# Fitting a nanobody to an acidic and nonpolar patch on a PIN domain-containing protein

The site on this PIN domain-containing protein posed a problem of mixed chemistry. Its helices and loops placed aspartates and backbone groups, which need water or polar partners, beside a proline, valines and a tyrosine, which suit nonpolar cover. A nanobody had to accommodate both within a small area. All structures and outcomes here were computed rather than measured, and real binding may differ.

Target sequence: MKLPKKIIIDTNVPINANLANTPDKIPDNMVDCVYNCVAAIQHVITEKGLVIDSGGEIFKEYMHKLSLTGQNGLGNAFVKWVHDHQWSIPDSDRVEITKEGDSYKEFPNHDGLINFDISDRKFIAVANAHPEKPPILQSTDCKWWGWKDALKEVGVSVYFLCPEYVKEKYKEKIGL

Starting nanobody sequence: EVQLVESGGGLVQAGGSLRLSCVASGITDPLGLMAWYRQPPGNERDWVATILRDTTWYADSVKGRFTVSRDNAKNTLYLQMNSLEPEDTATYYCWDNNRRIWGQGTLVTVSS

This is the structural model for those sequences.
């Protein structure tokens, strides 16, 4: 797996990385997914290329879903690392996004994204506003598989760490 | 019939080292995700370390002291345990995730 230096991390990535601490509870179809999520977290910490918003919306979601103690999970260790190092992230990689109703000014306008989950729009807004358009790493949210072409049309790249899992779950979601 | 057999346990003084082995026999598919667990006396089985392909992960309590590795040619998983502490006293089990099987365990006793 080859990742660029600058990346945006969806919250499901560290959540799934926590499964690495209970290997016997990892479903068979999640083994590669957990491996890729752990590798992605290790990559972003090593390269120091995490991209987040300047207003703390992404970090707040990390805190709500993961533990700031940094204990009992590799995903928790990632969130503690973000807590401890976020002020060392270059200003250009702490991207300003502006709330506008239930969305963000920087969220792109596209017919295929009208129903994009409100709770996830901050990740898209950050990617769209960043001059380098860094990819967003997604793990298990299969709805993003349905939005991937619309996102590509607006210049937002999604890197699926768990492509076989999300393809399978997306097929189940649309009744195939 | 697939079996996992751990060995290398014993009595060791605090600060000492041990190397555990887990030999997988009767397998027809390559080893995938493999892990070490331990069960301290009177307690639940706790995760220790995992190896998958070229990546390893460790519980916080053993990080920096224990190293998991494997030899695919011998179908053998290893756990190198350094700087042992009395709290490391436990029966150590290997786990084969593909086959969902445990080994029989090997006892490690660390005396102060």
């Amino acid at each position: 797996m080859k990742l660029p230096k600058k990346i945006i991390i969806d919250t499901n990535v560290p959540i799934n990385a926590n499964l690495a601490n209970t290997p016997d509870k990892i479903p068979d179809n999640m083994v590669d997914c957990v491996y890729n999520c752990v590798a992605a977290i290790q990559h972003v910490i090593t390269e120091k290329g995490l991209v987040i918003d300047s207003g703390g919306e992404i970090f707040k979601e990390y805190m709500h879903k993961l533990s700031l103690t940094g204990q009992n999970g590799l995903g928790n260790a990632f969130v503690k690392w973000v807590h401890d190092h976020q002020w060392s992230i270059p200003d250009s990689d702490r991207v300003e996004i502006t709330k506008e109703g239930d969305s963000y000014k920087e969220f792109p306008n596209h017919d295929g994204l009208i129903n994009f989950d409100i709770s996830d729009r901050k990740f898209i807004a950050v990617a769209n506003a960043h001059p380098e358009k860094p990819p967003i790493l997604q793990s298990t949210d299969c709805k993003w598989w349905g939005w991937k072409d619309a996102l590509k049309e607006v210049g937002v790249s999604v890197y699926f760490l768990c492509p076989e899992y999300v393809k399978e779950k997306y097929k189940e979601k649309i009744g195939l | 019939e697939v079996q996992l057999v751990e060995s290398g346990g014993g009595l060791v003084q605090a600060g000492g080292s041990l190397r555990l082995s887990c030999v997988a026999s009767g397998i027809t598919d390559p080893l995938g995700l493999m892990a070490w667990y331990r069960q301290p006396p009177g307690n639940e089985r706790d995760w220790v370390a995992t190896i998958l392909r070229d990546t390893t992960w460790y519980a916080d309590s053993v990080k920096g002291r224990f190293t998991v590795s494997r030899d695919n040619a011998k179908n053998t998983l290893y756990l190198q345990m350094n700087s042992l502490e009395p709290e490391d006293t436990a029966t150590y089990y290997c786990w084969d995730n593909n086959r969902r099987i445990w080994g029989q365990g090997t006892l490690v006793t660390v005396s102060s």

Residues were numbered sequentially along each chain, without an antibody numbering scheme. Each candidate carried a substitution in the template, meaning the best design up to that point, and was compared with it.

## D54→V

Binder D54, in CDR2, formed a hydrogen bond with target Y35. Replacing it with valine left predicted affinity about the same, and the template was kept. Valine only grazed the tyrosine, which suggested that the hydrogen bond had offered little net benefit.

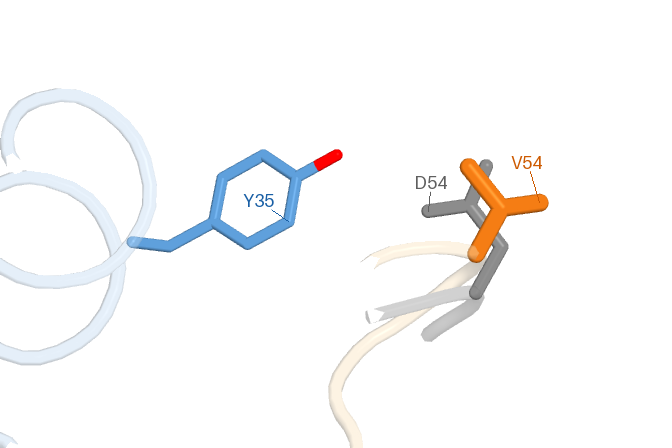
D54→V beside target Y35, with the old side chain gray, the new one orange and the target blue. Each close-up shows one of several predicted models, with close polar atoms joined by dashes; the discussion ignores those that don't recur across predictions.

## L52→H

Histidine replaced CDR2 residue L52, which lay against target Y35. The candidate was predicted to bind about as tightly as the template and was not adopted. H52 touched target V31 and Y35 and hydrogen-bonded to D32, while binder W102 lost contact with target D24. The ring probably stood in for leucine's bulk, with gains and losses roughly balanced.

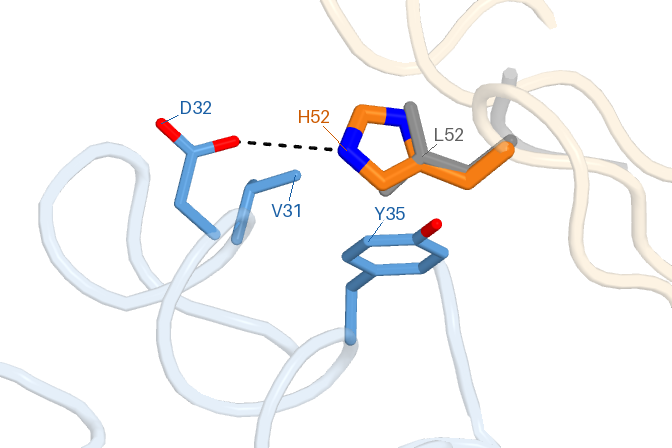
L52→H with target V31, D32 and Y35.

## A35→Y

The binder's A35, in CDR1, rested on target P23 and was enlarged to tyrosine. This was expected to reduce affinity sharply, so alanine stayed. No reliable binding arrangement emerged. A space that suited a methyl group probably could not hold both a phenol ring and the target's proline.

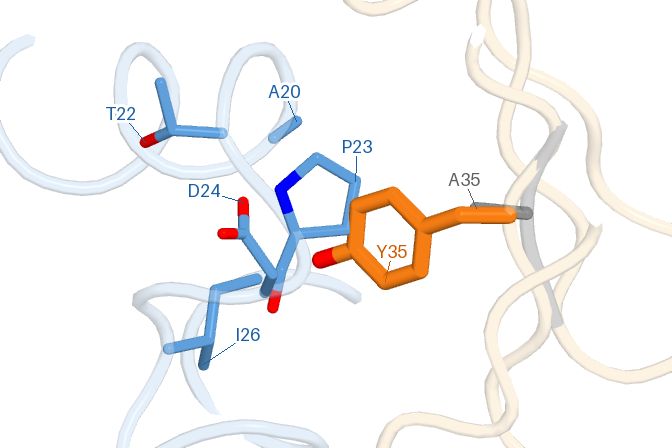
A35→Y laid onto the template's pose, with target A20, T22, P23, D24 and I26.

## L52→S

Serine took the place of binder L52, the leucine against target Y35. Predicted binding was far weaker, and leucine was retained. The nanobody could not be placed with confidence. Since histidine had been tolerated, the likely problem was less polarity than size, serine being too short to cover the tyrosine.

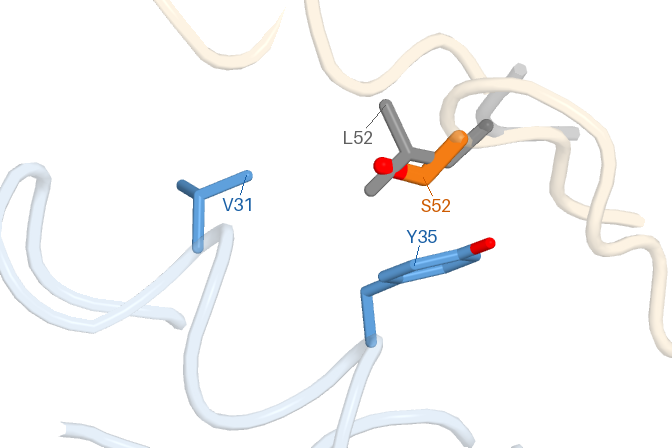
L52→S near target V31 and Y35.

## T55→K

CDR2 residue T55, which both touched and hydrogen-bonded to target Y35, became lysine. The substitution was expected to enhance affinity, and this candidate became the template.

K55 made no consistent contact with the target in this model, and binder R53 stopped leaning on target Y35, so the contacts did not explain the gain. An added positive charge near an acidic site may have helped at longer range.

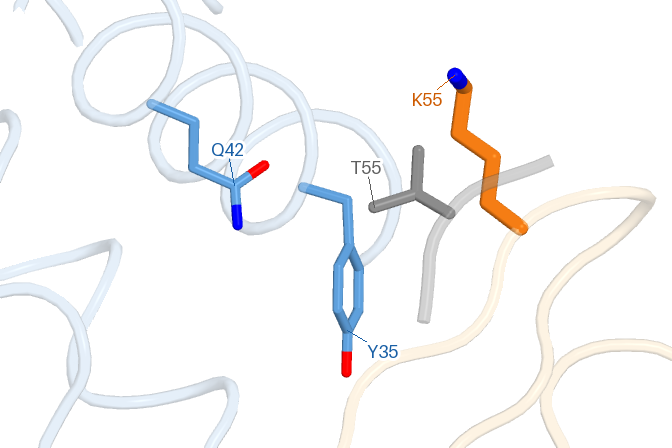
T55→K with target Y35 and Q42.

## N97→D

In CDR3, N97 lightly brushed target P23, D24, I26, D28 and V31. With aspartate there, the nanobody was predicted to bind much more weakly, and the candidate was dropped.

D97 kept only faint contact with target P23 and V31, and the nanobody shifted. Binder T50 reached target Y35, but binder A35 left target P23, and binder Y37 lost its hydrogen bonds to the side chain and backbone of target D24. Repulsion from target D24 and D28 was a plausible cause, since the substitution added negative charge with little change in shape.

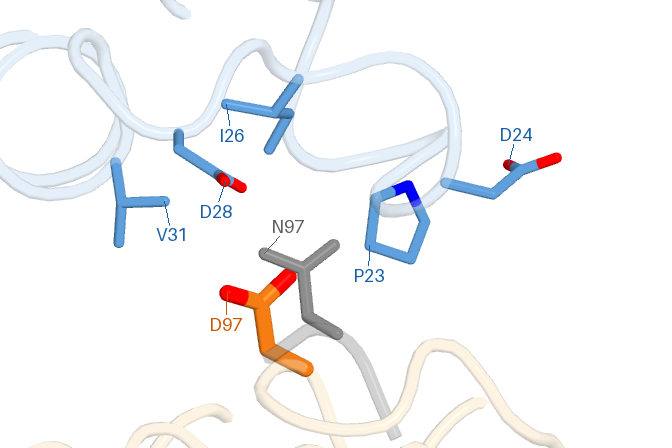
N97→D among target P23, D24, I26, D28 and V31.

## L33→Y

Tyrosine was tried at CDR1 residue L33, which made glancing contact with target P23 and V31. A large loss of affinity was predicted, leaving the template unchanged. The model gave no dependable complex. Although leucine's contacts were light, there may have been no room for a longer, rigid side chain.

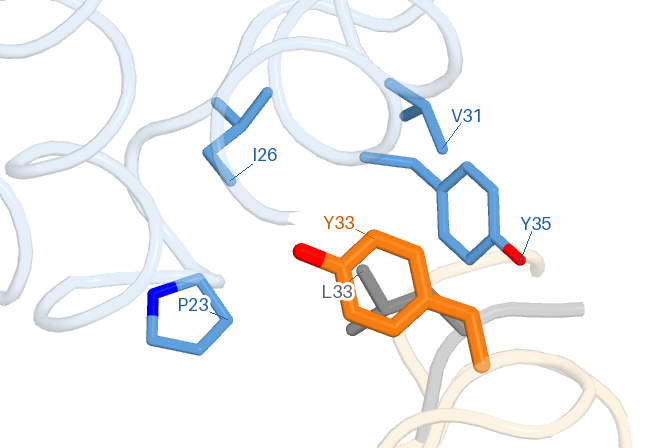
L33→Y with target P23, I26, V31 and Y35.

## W95→F

CDR3 residue W95 lay against target D24 and was exchanged for phenylalanine. Expected affinity was essentially unchanged, so tryptophan remained. F95 preserved the contact, suggesting that a smaller ring could do the same job. Elsewhere, binder R53 met target Y35, binder K55 met target A39, and binder N97 hydrogen-bonded to the backbone of target P23, all without evident net benefit.

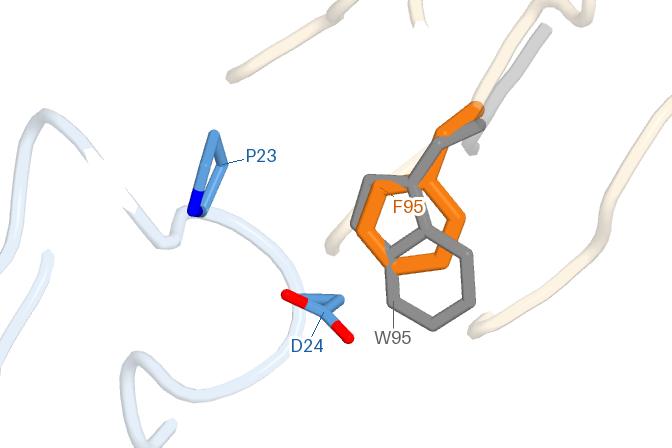
W95→F beside target P23 and D24.

## R53→P

Proline replaced CDR2 residue R53, which formed a salt bridge with target D32. This candidate was predicted to bind far more weakly and was set aside.

P53 had no lasting target contact, and the nanobody settled differently. Binder Y37 traded its hydrogen bonds with target D24 for bonding to the backbone of target A20. Binder A35 lost target P23, while binder W47 and W95 picked up target L74 and P23, respectively. Either the missing charge pair or proline's constraint on the loop could have been responsible.

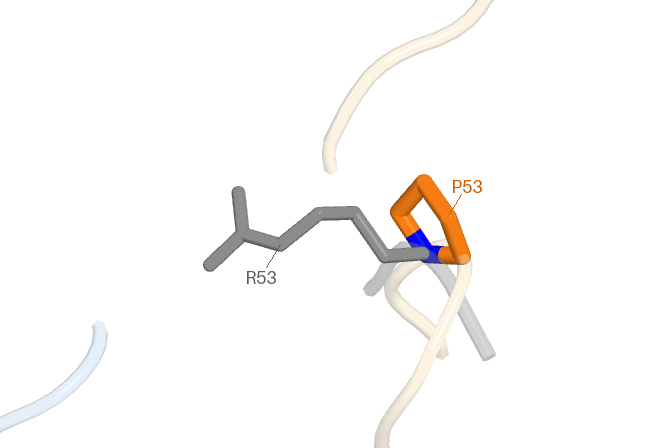
R53→P, with the old binder laid onto the new pose and no target residue close enough to draw.

## T50→F

Binder T50, in CDR2, sat just within reach of target A20, P23 and Y35. Changing it to phenylalanine was expected to reduce affinity greatly, and threonine was kept. No trustworthy placement was found. The ring probably crowded a narrow space, and it also removed a hydroxyl capable of hydrogen bonding.

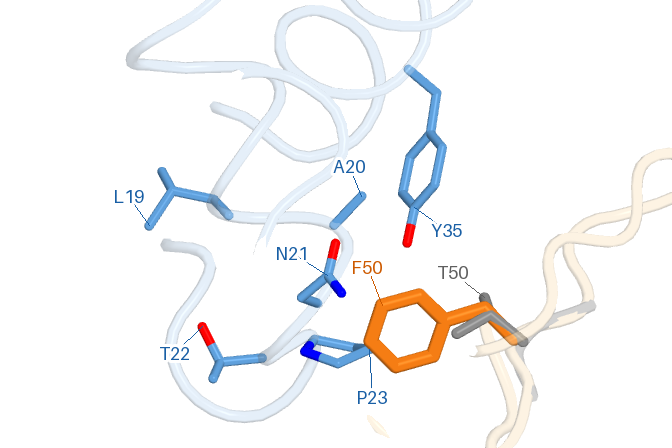
T50→F laid onto the template's pose, with target L19, A20, N21, T22, P23 and Y35.

## W95→V

Valine replaced binder W95, whose ring covered target D24. Predicted affinity fell steeply, so the template stood. V95 made no steady contact, although binder T50 gained a hydrogen bond to the backbone of target A20, and binder R53 and N97 settled against target Y35 and P23, respectively. Given the tolerance for phenylalanine, this position seemed to need the reach or flat face of a ring.

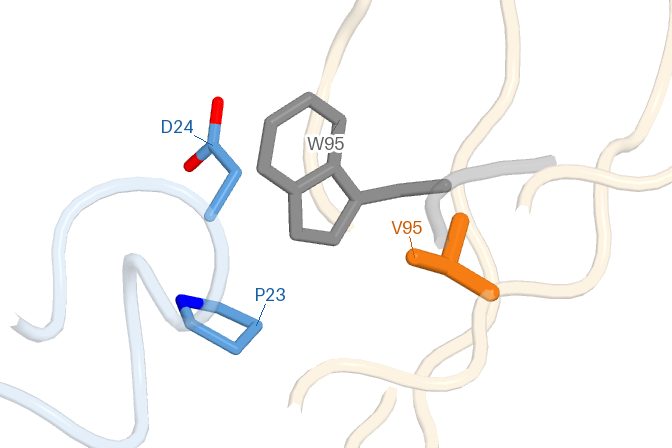
W95→V with target P23 and D24.

## W57→K

CDR2 residue W57, which lay across target Y35, V38 and L74, was changed to lysine. The nanobody was predicted to bind much more weakly, and the substitution was discarded. Its position on the target became uncertain. A flexible, charged chain was probably a poor replacement for an aromatic surface over these largely nonpolar residues.

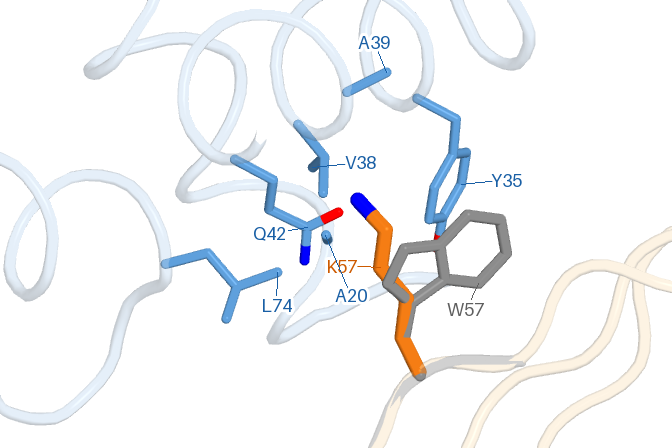
W57→K laid onto the template's pose, with target A20, Y35, V38, A39, Q42 and L74.

## L33→S

Binder L33, in light contact with target P23 and V31, was shortened to serine. This was expected to reduce affinity severely, and leucine stayed. No well-defined complex was obtained. With both a larger and a smaller replacement disfavored, leucine's size and nonpolar character appeared to matter, perhaps partly by supporting the binder's own loops.

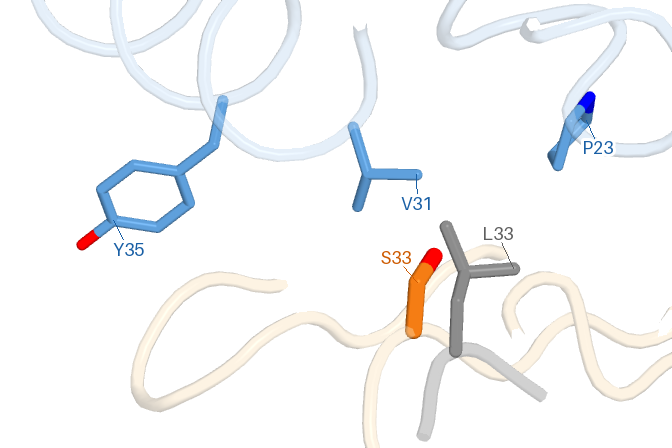
L33→S near target P23, V31 and Y35.

## T50→L

Leucine was substituted for binder T50, which skimmed target A20, P23 and Y35. Far weaker binding was predicted, and the template was retained. The model could not settle on a bound arrangement. Like phenylalanine, leucine added bulk and removed the hydroxyl, so crowding and lost polarity both remained possible explanations.

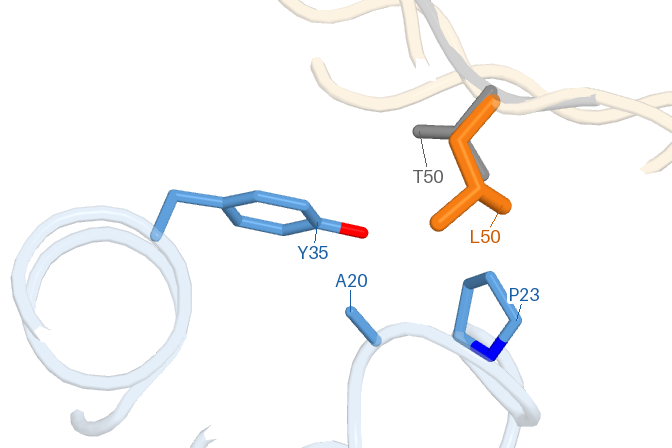
T50→L laid onto the template's pose, with target A20, P23 and Y35.

## N97→H

Histidine replaced binder N97, which loosely bordered target P23, D24, I26, D28 and V31. The candidate was predicted to bind more tightly and became the template, now carrying K55 and H97.

H97 hydrogen-bonded to the backbone of target I26. In addition, binder R53 contacted target Y35 and binder K55 contacted target A39. Histidine probably suited this loop because it could reach a backbone partner without bringing aspartate's negative charge.

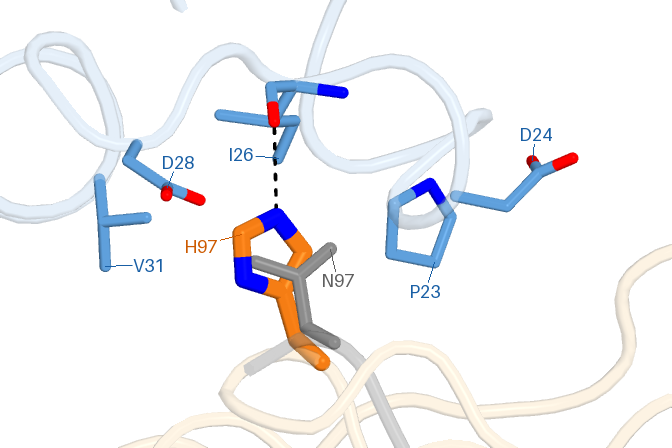
N97→H among target P23, D24, I26, D28 and V31.

## W57→F

In this template, binder W57 rested on target A20, V38 and L74. Its replacement with phenylalanine was expected to enhance affinity, and F57 was carried forward alongside K55 and H97.

F57 kept target A20 and V38 but no longer reached L74. Binder T50 gained a hydrogen bond to the backbone of target A20, and binder D54 and K55 came against target Y35 and V38, respectively, while binder L52 lost target V31. The smaller ring may have let CDR2 sit closer while preserving the nonpolar cover that lysine lacked.

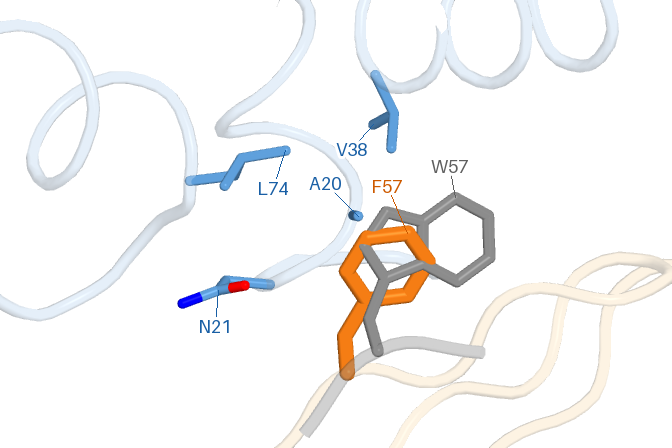
W57→F with target A20, N21, V38 and L74.

## D54→E

Binder D54, now touching target Y35 as well as hydrogen-bonding to it, was lengthened to glutamate. No appreciable change in affinity was predicted, and aspartate remained. E54 made the same interactions. Together with the valine result, this suggested a fairly permissive position.

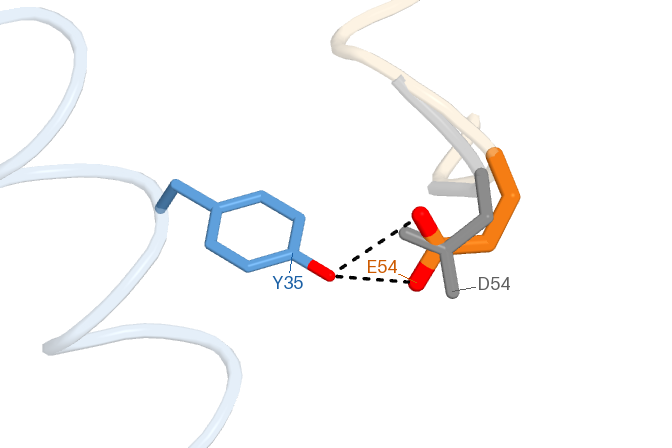
D54→E beside target Y35.

## The design with T55→K, W57→F and N97→H

The best design overall combined T55→K, W57→F and N97→H. It was predicted to bind far more tightly than the starting nanobody, and its interface was modelled with confidence. In that complex, binder K55 lay along target Y35, V38, A39 and Q42 and hydrogen-bonded to Q42, contacts not seen when lysine was introduced. The binder's framework residue D60 also touched target Q71 and hydrogen-bonded to the backbone of target N72.

Final nanobody sequence: EVQLVESGGGLVQAGGSLRLSCVASGITDPLGLMAWYRQPPGNERDWVATILRDKTFYADSVKGRFTVSRDNAKNTLYLQMNSLEPEDTATYYCWDHNRRIWGQGTLVTVSS

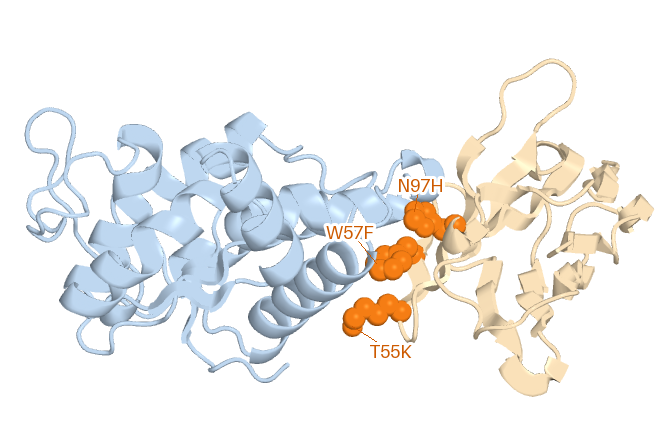
The whole final complex, with the target pale blue, the binder pale orange and the side chains changed from the start as orange spheres.

## What this target wanted from a binder

Around the target stretch from P23 to D28, the predictions favored a close fit with hydrogen bonds to the backbone. Target P23 was covered by the binder's small A35 and its framework aromatics Y37 and W47. Binder Y37 also hydrogen-bonded to target D24, while binder R100 bound the backbone of target D24 and I26 and paired with D28. Binder positions 37, 47 and 100 were never varied, so their importance was inferred from contacts alone. Nearby, the predictions favored an aromatic ring at binder position 95 and histidine at 97.

Toward the target helix bearing V31, D32, Y35 and V38, the predictions favored a binder with leucine at 33, leucine or histidine at 52, arginine at 53, lysine at 55 and phenylalanine at 57. Threonine at 50 supplied a compact partner for the backbone of target A20, while position 54 tolerated both acidic and nonpolar side chains.

The predictions argued against added bulk at binder positions 33, 35 and 50, and against small side chains at 33, 52 and 95. They also disfavored proline in place of the salt bridge at 53, lysine on the nonpolar patch at 57, and negative charge at 97 beside the target's aspartates.